Interviewer: The target is a sulfurtransferase from Gammaproteobacteria.

Target sequence: MLTADPLRRDSEGYLFDPEQWSETVAEAMAREADLTLSDDHWNVLRFMRRHLASEGVAPDVRHVVDFLVAQGELDKKRAKEHLFKLFPYGYMQQACKIAGFQRPRAWSTG

Starting nanobody, numbered sequentially: QVQLVESGGGSVQAGGSLRLSCAASGSISGIINMGWYRQAPGKQRELVAAIYSSGFKNYADFVKGRFTISRDNAKNTVYLQMNSLKPEDTAVYYCKANLYSRDDPDLTEPYWGQGTQVTVSS

Modelled complex:
Amino acid sequence: MLTADPLRRDSEGYLFDPEQWSETVAEAMAREADLTLSDDHWNVLRFMRRHLASEGVAPDVRHVVDFLVAQGELDKKRAKEHLFKLFPYGYMQQACKIAGFQRPRAWSTG
Amino acid sequence: QVQLVESGGGSVQAGGSLRLSCAASGSISGIINMGWYRQAPGKQRELVAAIYSSGFKNYADFVKGRFTISRDNAKNTVYLQMNSLKPEDTAVYYCKANLYSRDDPDLTEPYWGQGTQVTVSS
């Protein structure tokens, strides 16, 4: 039932409908975790949304790491460290949620 | 339009220190990171250090703790403190910044400074 609140979220906080996402929504979701989105957070989030739009599927962590490496200032190891510092509760549980993706099927294998 | 202006280069004896500065000015839409590259004669330009808007830092392996990158966000300025300088550190040092494109925030654009000479004599 989504009629009273434009942002319908599952029990873990993921959006049910990625099409209702906006950058304002992302800021609100980040604030719930006391995260202020800096320009390099947005660098990752905007890539994630572009990837979803162009490829039809959400990027996994390897796609984001490769993107950061391609920008030229990080190798794979440092890109992974950078991503963890941006989203310390994890790519799946924090970055994907803020990027407005639906809950991933595979994350429950933890 | 964005300009990067480096300062602080010069000549120093081995073991000495220098502090480089790079200030970004102009129509700044958002800075993802700033950093330093260097190029010695006959060599390819190589990364020295970078600092991200979140505070994350990356250093080249040859730095080995001798250099420290820092940033003053209010001034859009990055600094490179270079200690224990060696003759092999002699190079032109270039500031680089990656910014969001003003016309399309989904795109990023690199900007380069003109370079500042660092000469370390034995």
């Amino acid at each position: 039932m989504l009629t009273a609140d434009p942002l319908r979220r599952d029990s873990e906080g993921y959006l049910f409908d990625p099409e209702q996402w906006s950058e304002t929504v992302a800021e609100a979701m980040a604030r719930e975790a006391d995260l202020t989105l800096s320009d390099d957070h947005w660098n990752v989030l905007r890539f994630m949304r572009r990837h979803l739009a162009s490829e039809g599927v959400a990027p996994d962590v390897r796609h984001v790491v490769d993107f950061l490496v391609a920008q030229g200032e990080l190798d794979k190891k440092r890109a992974k460290e950078h991503l963890f510092k941006l989203f310390p509760y994890g790519y799946m549980q924090q970055a994907c949620k803020i990027a407005g993706f639906q809950r991933p099927r595979a994350w429950s294998t933890g | 339009q964005v300009q990067l202006v480096e300062s602080g280069g010069g000549s120093v004896q081995a073991g000495g220190s220098l502090r480089l500065s790079c200030a970004a000015s102009g129509s700044i839409s958002g800075i993802i990171n700033m950093g330093w590259y260097r190029q010695a004669p006959g060599k390819q330009r190589e990364l020295v250090a970078a600092i991200y808007s979140s505070g994350f830092k990356n250093y080249a392996d040859f730095v080995k703790g001798r250099f420290t990158i820092s940033r003053d966000n209010a001034k859009n300025t990055v600094y490179l403190q270079m200690n224990s300088l060696k003759p092999e550190d002699t190079a032109v040092y270039y500031c680089k910044a990656n910014l969001y494109s003003r016309d399309d925030p989904d795109l990023t654009e690199p900007y380069w400074g003109q370079g500042t000479q660092v000469t370390v004599s034995s």

Designer: Every structure and binding effect here comes from computation, not measurement.

Interviewer: The binder's N58, in CDR2, hydrogen-bonds to the target's R78 and E73 backbone and rests against L74. Any binding benefit from N58D?

Designer: None. It's a large predicted liability, so the starting design remains the reference. Aspartate forms a salt bridge with R78 but loses E73 and L74. Unlike asparagine, it cannot donate a hydrogen bond, which may explain the cost.

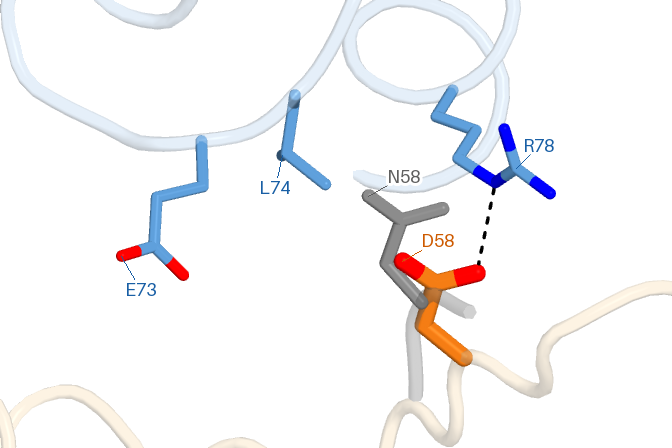
N58D beside target E73, L74 and R78, with the old side chain gray, the new orange and target residues blue. Only one of the repeated predictions is pictured each time, with dashes for its possible hydrogen bonds; the text goes by what most predictions agree on, which may be fewer bonds.

Interviewer: I32, in CDR1, lies against target N43. Does I32W improve on the reference?

Designer: No, predicted binding declines. Tryptophan also reaches target D40, L68 and Q71, but binder I31 loses its backbone hydrogen bond to target D39. The bulk probably displaces the loop.

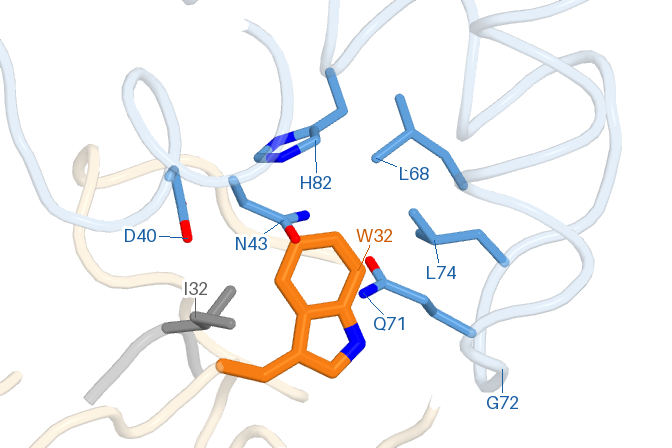
I32W with target D40, N43, L68 and Q71.

Interviewer: Back at the binder's hydrogen-bonding N58, how is binding affected by N58K?

Designer: Negatively, in the model. Lysine loses those bonds and brings positive charge close to target R78, probably repelling it.

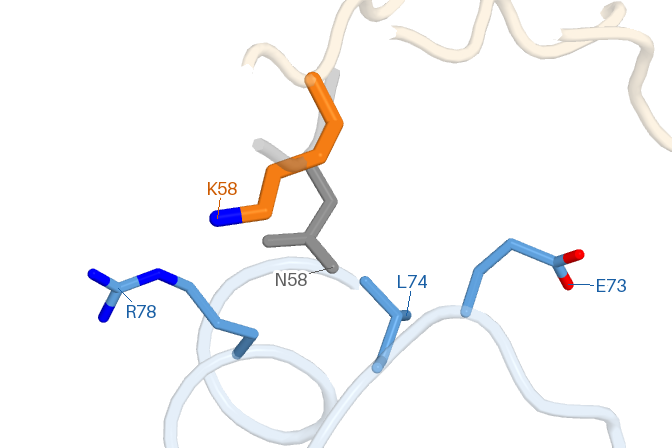
N58K with target E73, L74 and R78.

Interviewer: F56, in CDR2, sits against target R78, E81, H82 and K85. Characterise the outcome of F56K.

Designer: Severely impaired predicted binding, with no reliable placement of the nanobody. Repulsion from R78 and K85 is plausible, but there are no contacts to judge by.

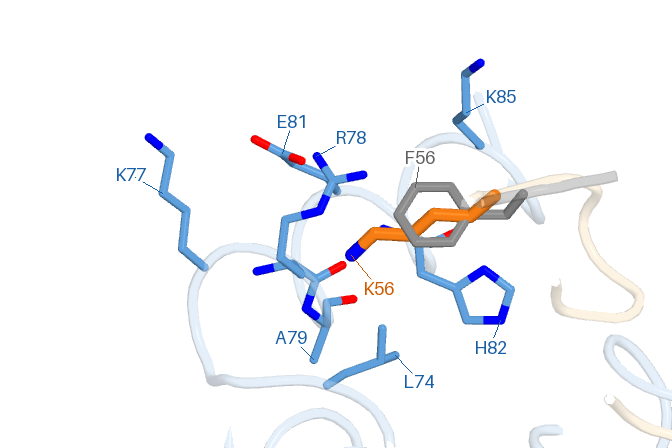
F56K overlaid on the earlier pose, near target R78, E81, H82 and K85.

Interviewer: Would F56V, on that same patch, bind less well than the reference?

Designer: Yes, less well, by prediction. Valine touches the same four residues, but binder S53 and S54 lose hydrogen bonds to target D40, suggesting the loop shifts.

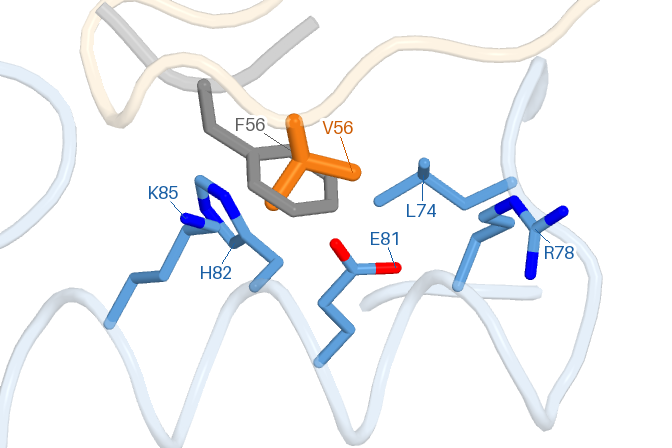
F56V with target R78, E81, H82 and K85.

Interviewer: S53, also in CDR2, hydrogen-bonds to the target's D40 backbone. Any benefit from S53E/F56Y?

Designer: None. It's a major predicted liability, and the binding orientation becomes uncertain. Glutamate may be repelled by target D39 and D40, though neither substitution is isolated.

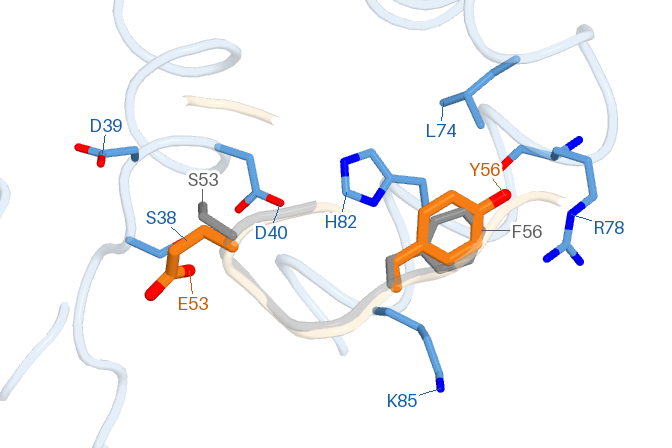
S53E/F56Y overlaid on the earlier pose, near target D39, D40, H82 and K85.

Interviewer: Does F56S, replacing the ring against target H82 and K85, improve binding?

Designer: No, predicted binding falls sharply, again without a trustworthy pose. Serine may be too short to engage that patch.

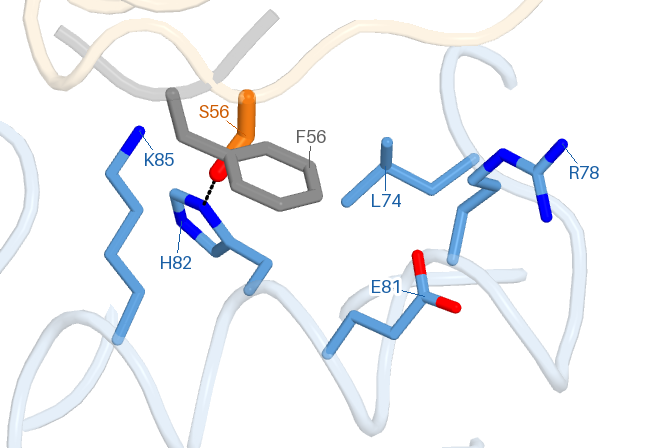
F56S with target R78, E81, H82 and K85.

Interviewer: N98, in CDR3, hydrogen-bonds to target E73. How is binding affected by N98R?

Designer: Positively, in the model, so this becomes the reference. Arginine forms a salt bridge with E73, lies along target Q71 and hydrogen-bonds to its backbone. Binder T108 also bonds to Q71. Reach and complementary charge apparently outweigh the E73 contacts lost by binder Y37, L47 and A50.

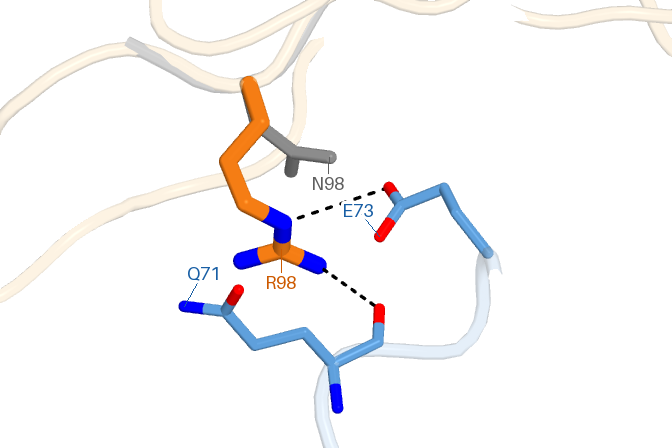
N98R with target Q71 and E73.

Interviewer: G30, in CDR1, only grazes target D39, and K57, in CDR2, has no lasting contact. Characterise G30N/K57I.

Designer: Impaired predicted binding. Asparagine hydrogen-bonds to D39, but binder I31 loses its own bond there, and isoleucine finds no steady partner. Glycine's flexibility may matter, although either substitution could be responsible.

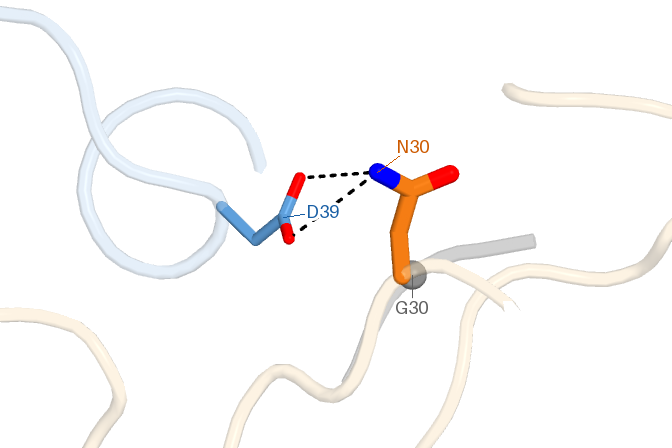
G30N with target D39.

Interviewer: Y100, in CDR3, hydrogen-bonds to the backbone of target D39 and N43 and leans on D39 and R46. Would Y100L bind less well?

Designer: No, about as well, by prediction, and the reference stays. Leucine keeps only the D39 packing, so tyrosine's hydrogen bonds seem dispensable.

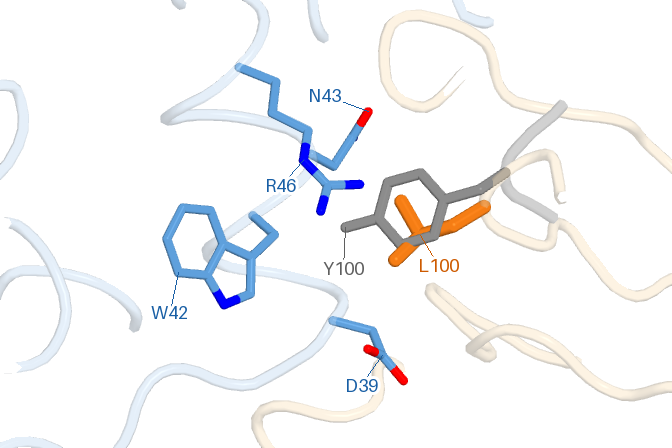
Y100L with target D39, W42, N43 and R46.

Interviewer: Binder F56 now touches target E81, H82 and K85, while N58 still bonds to E73 and R78. Any benefit from F56Y/N58K?

Designer: None. It's a predicted liability. Tyrosine loses E81, and lysine again sits near R78 without the hydrogen bonds. That resembles N58K alone, leaving tyrosine's effect unclear.

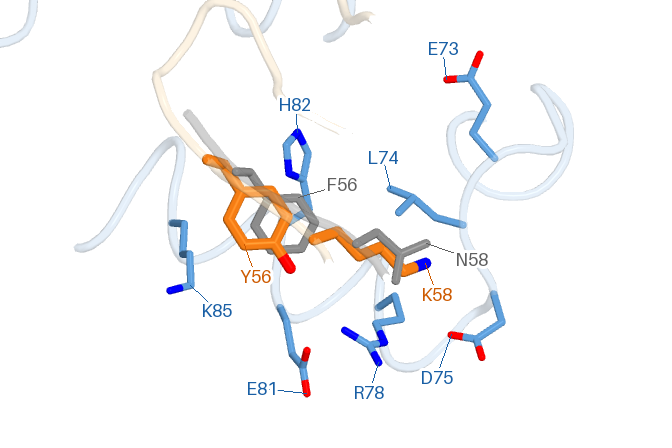
F56Y/N58K with target E73, R78, E81, H82 and K85.

Interviewer: N58D/R98S changes the binder's link to R78 and its arginine against Q71 and E73. Does binding improve?

Designer: No, it declines steeply in the model. Aspartate pairs with target R78 but loses the E73 backbone bond. Serine hydrogen-bonds to E73 but gives up the salt bridge and Q71. Both substitutions plausibly contribute.

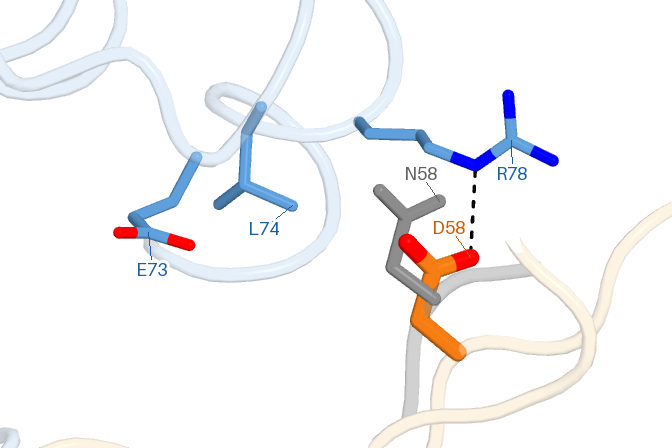
N58D with target E73, L74 and R78.

Interviewer: How is binding affected by G30D, where the binder's glycine skims target D39?

Designer: Very negatively, by prediction. Aspartate makes no stable contact, and binder I31 again loses its D39 bond. Charge repulsion may add to the cost of replacing glycine.

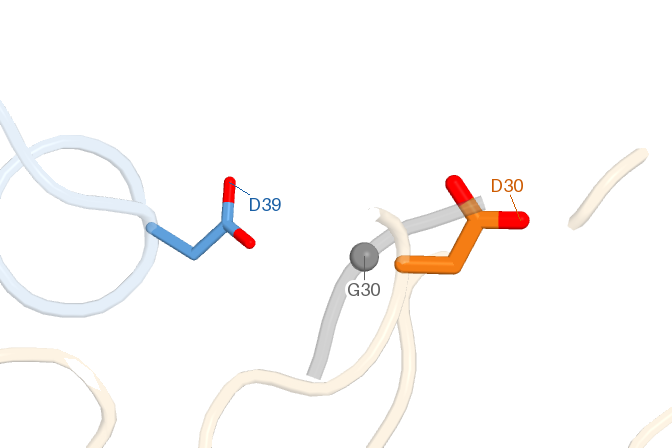
G30D with target D39.

Interviewer: Characterise Y100F, which removes the binder hydroxyl near the target's D39 and N43 backbone.

Designer: Improved predicted binding, and it joins N98R in the reference. Phenylalanine loses the hydrogen bonds but nestles against target D39, W42, N43 and R46. The ring probably fills this site better than leucine, without tyrosine's cost of burying a hydroxyl.

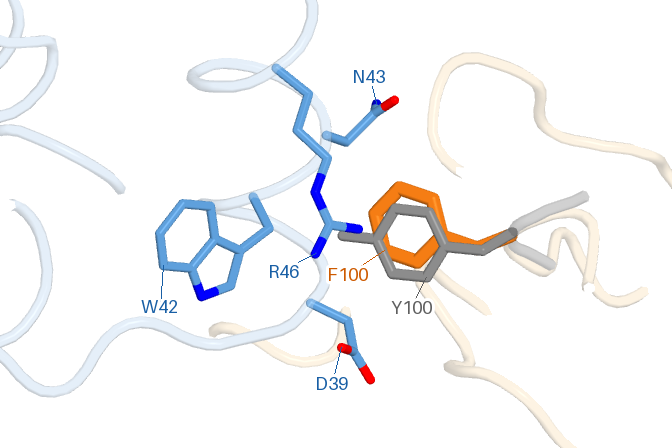
Y100F with target D39, W42, N43 and R46.

Interviewer: Y52, in CDR2, contacts target D40, L74 and H82, with binder F56 against E81, H82 and K85. Would Y52F/F56N bind less well?

Designer: No, it's predicted to bind better and becomes the reference. F52 keeps tyrosine's contacts and adds target E73. N56 hydrogen-bonds to H82 and still touches K85, so a polar partner may replace the ring there. Neither substitution can take the credit alone.

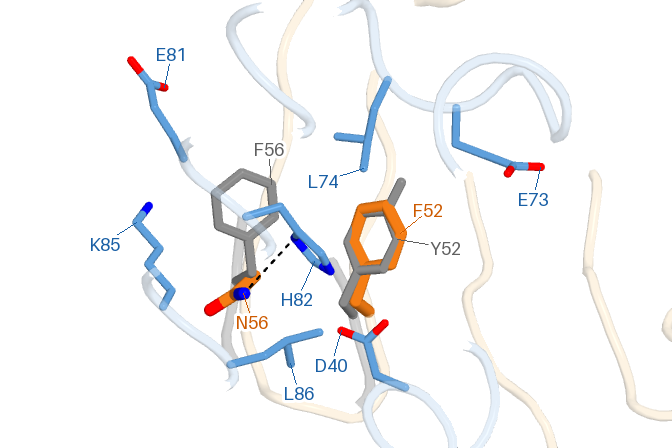
Y52F/F56N with target D40, E73, L74, H82 and K85.

Interviewer: With those contacts in place, any benefit from F52Q/N56D?

Designer: None. It's a large predicted liability. Aspartate keeps the H82 bond and adds a salt bridge with target K85, but glutamine loses E73 and L74. Lost aromatic packing is a plausible cause, though the two effects aren't separated.

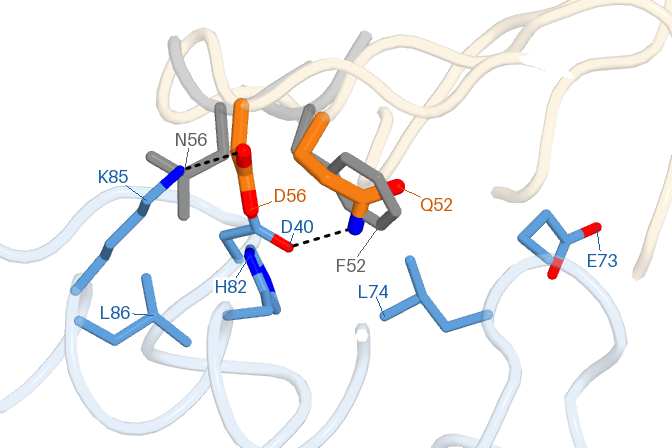
F52Q/N56D with target D40, E73, L74, H82 and K85.

Interviewer: Which design is best overall?

Designer: Y52F/F56N/N98R/Y100F, which has a confidently modelled interface and is predicted to bind far better than the start.

Final sequence: QVQLVESGGGSVQAGGSLRLSCAASGSISGIINMGWYRQAPGKQRELVAAIFSSGNKNYADFVKGRFTISRDNAKNTVYLQMNSLKPEDTAVYYCKARLFSRDDPDLTEPYWGQGTQVTVSS

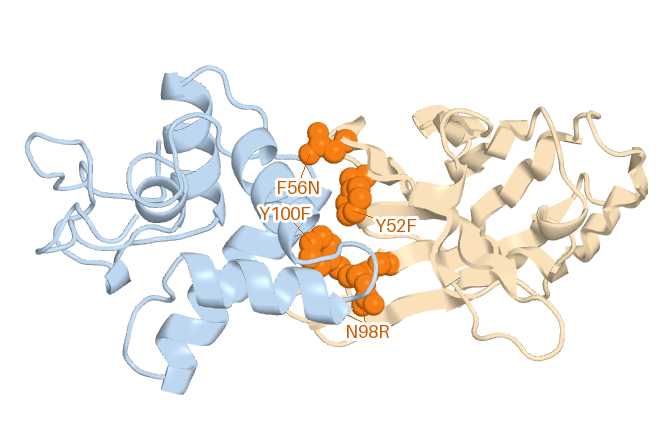
The final complex, with the target pale blue, the binder pale orange and substituted side chains as orange spheres.

Interviewer: What does this target want from a binder?

Designer: The predictions favor arginine at binder position 98, joining K96 against target Q71 and E73, and phenylalanine at 100, against D39, W42, N43 and R46. In CDR2, they favor F52 together with N56 around target H82, the serines at 53 and 54 by D40, and a neutral asparagine at 58 bonding to both E73 and R78. In CDR1, they favor keeping G30 and I32, which preserves I31's backbone bond to D39.

They disfavor acidic side chains near target D39 and D40, tryptophan at binder position 32, either charge at 58, and lysine, serine or valine at 56. A new salt bridge is no guarantee of a predicted gain when it displaces existing hydrogen bonds or packing.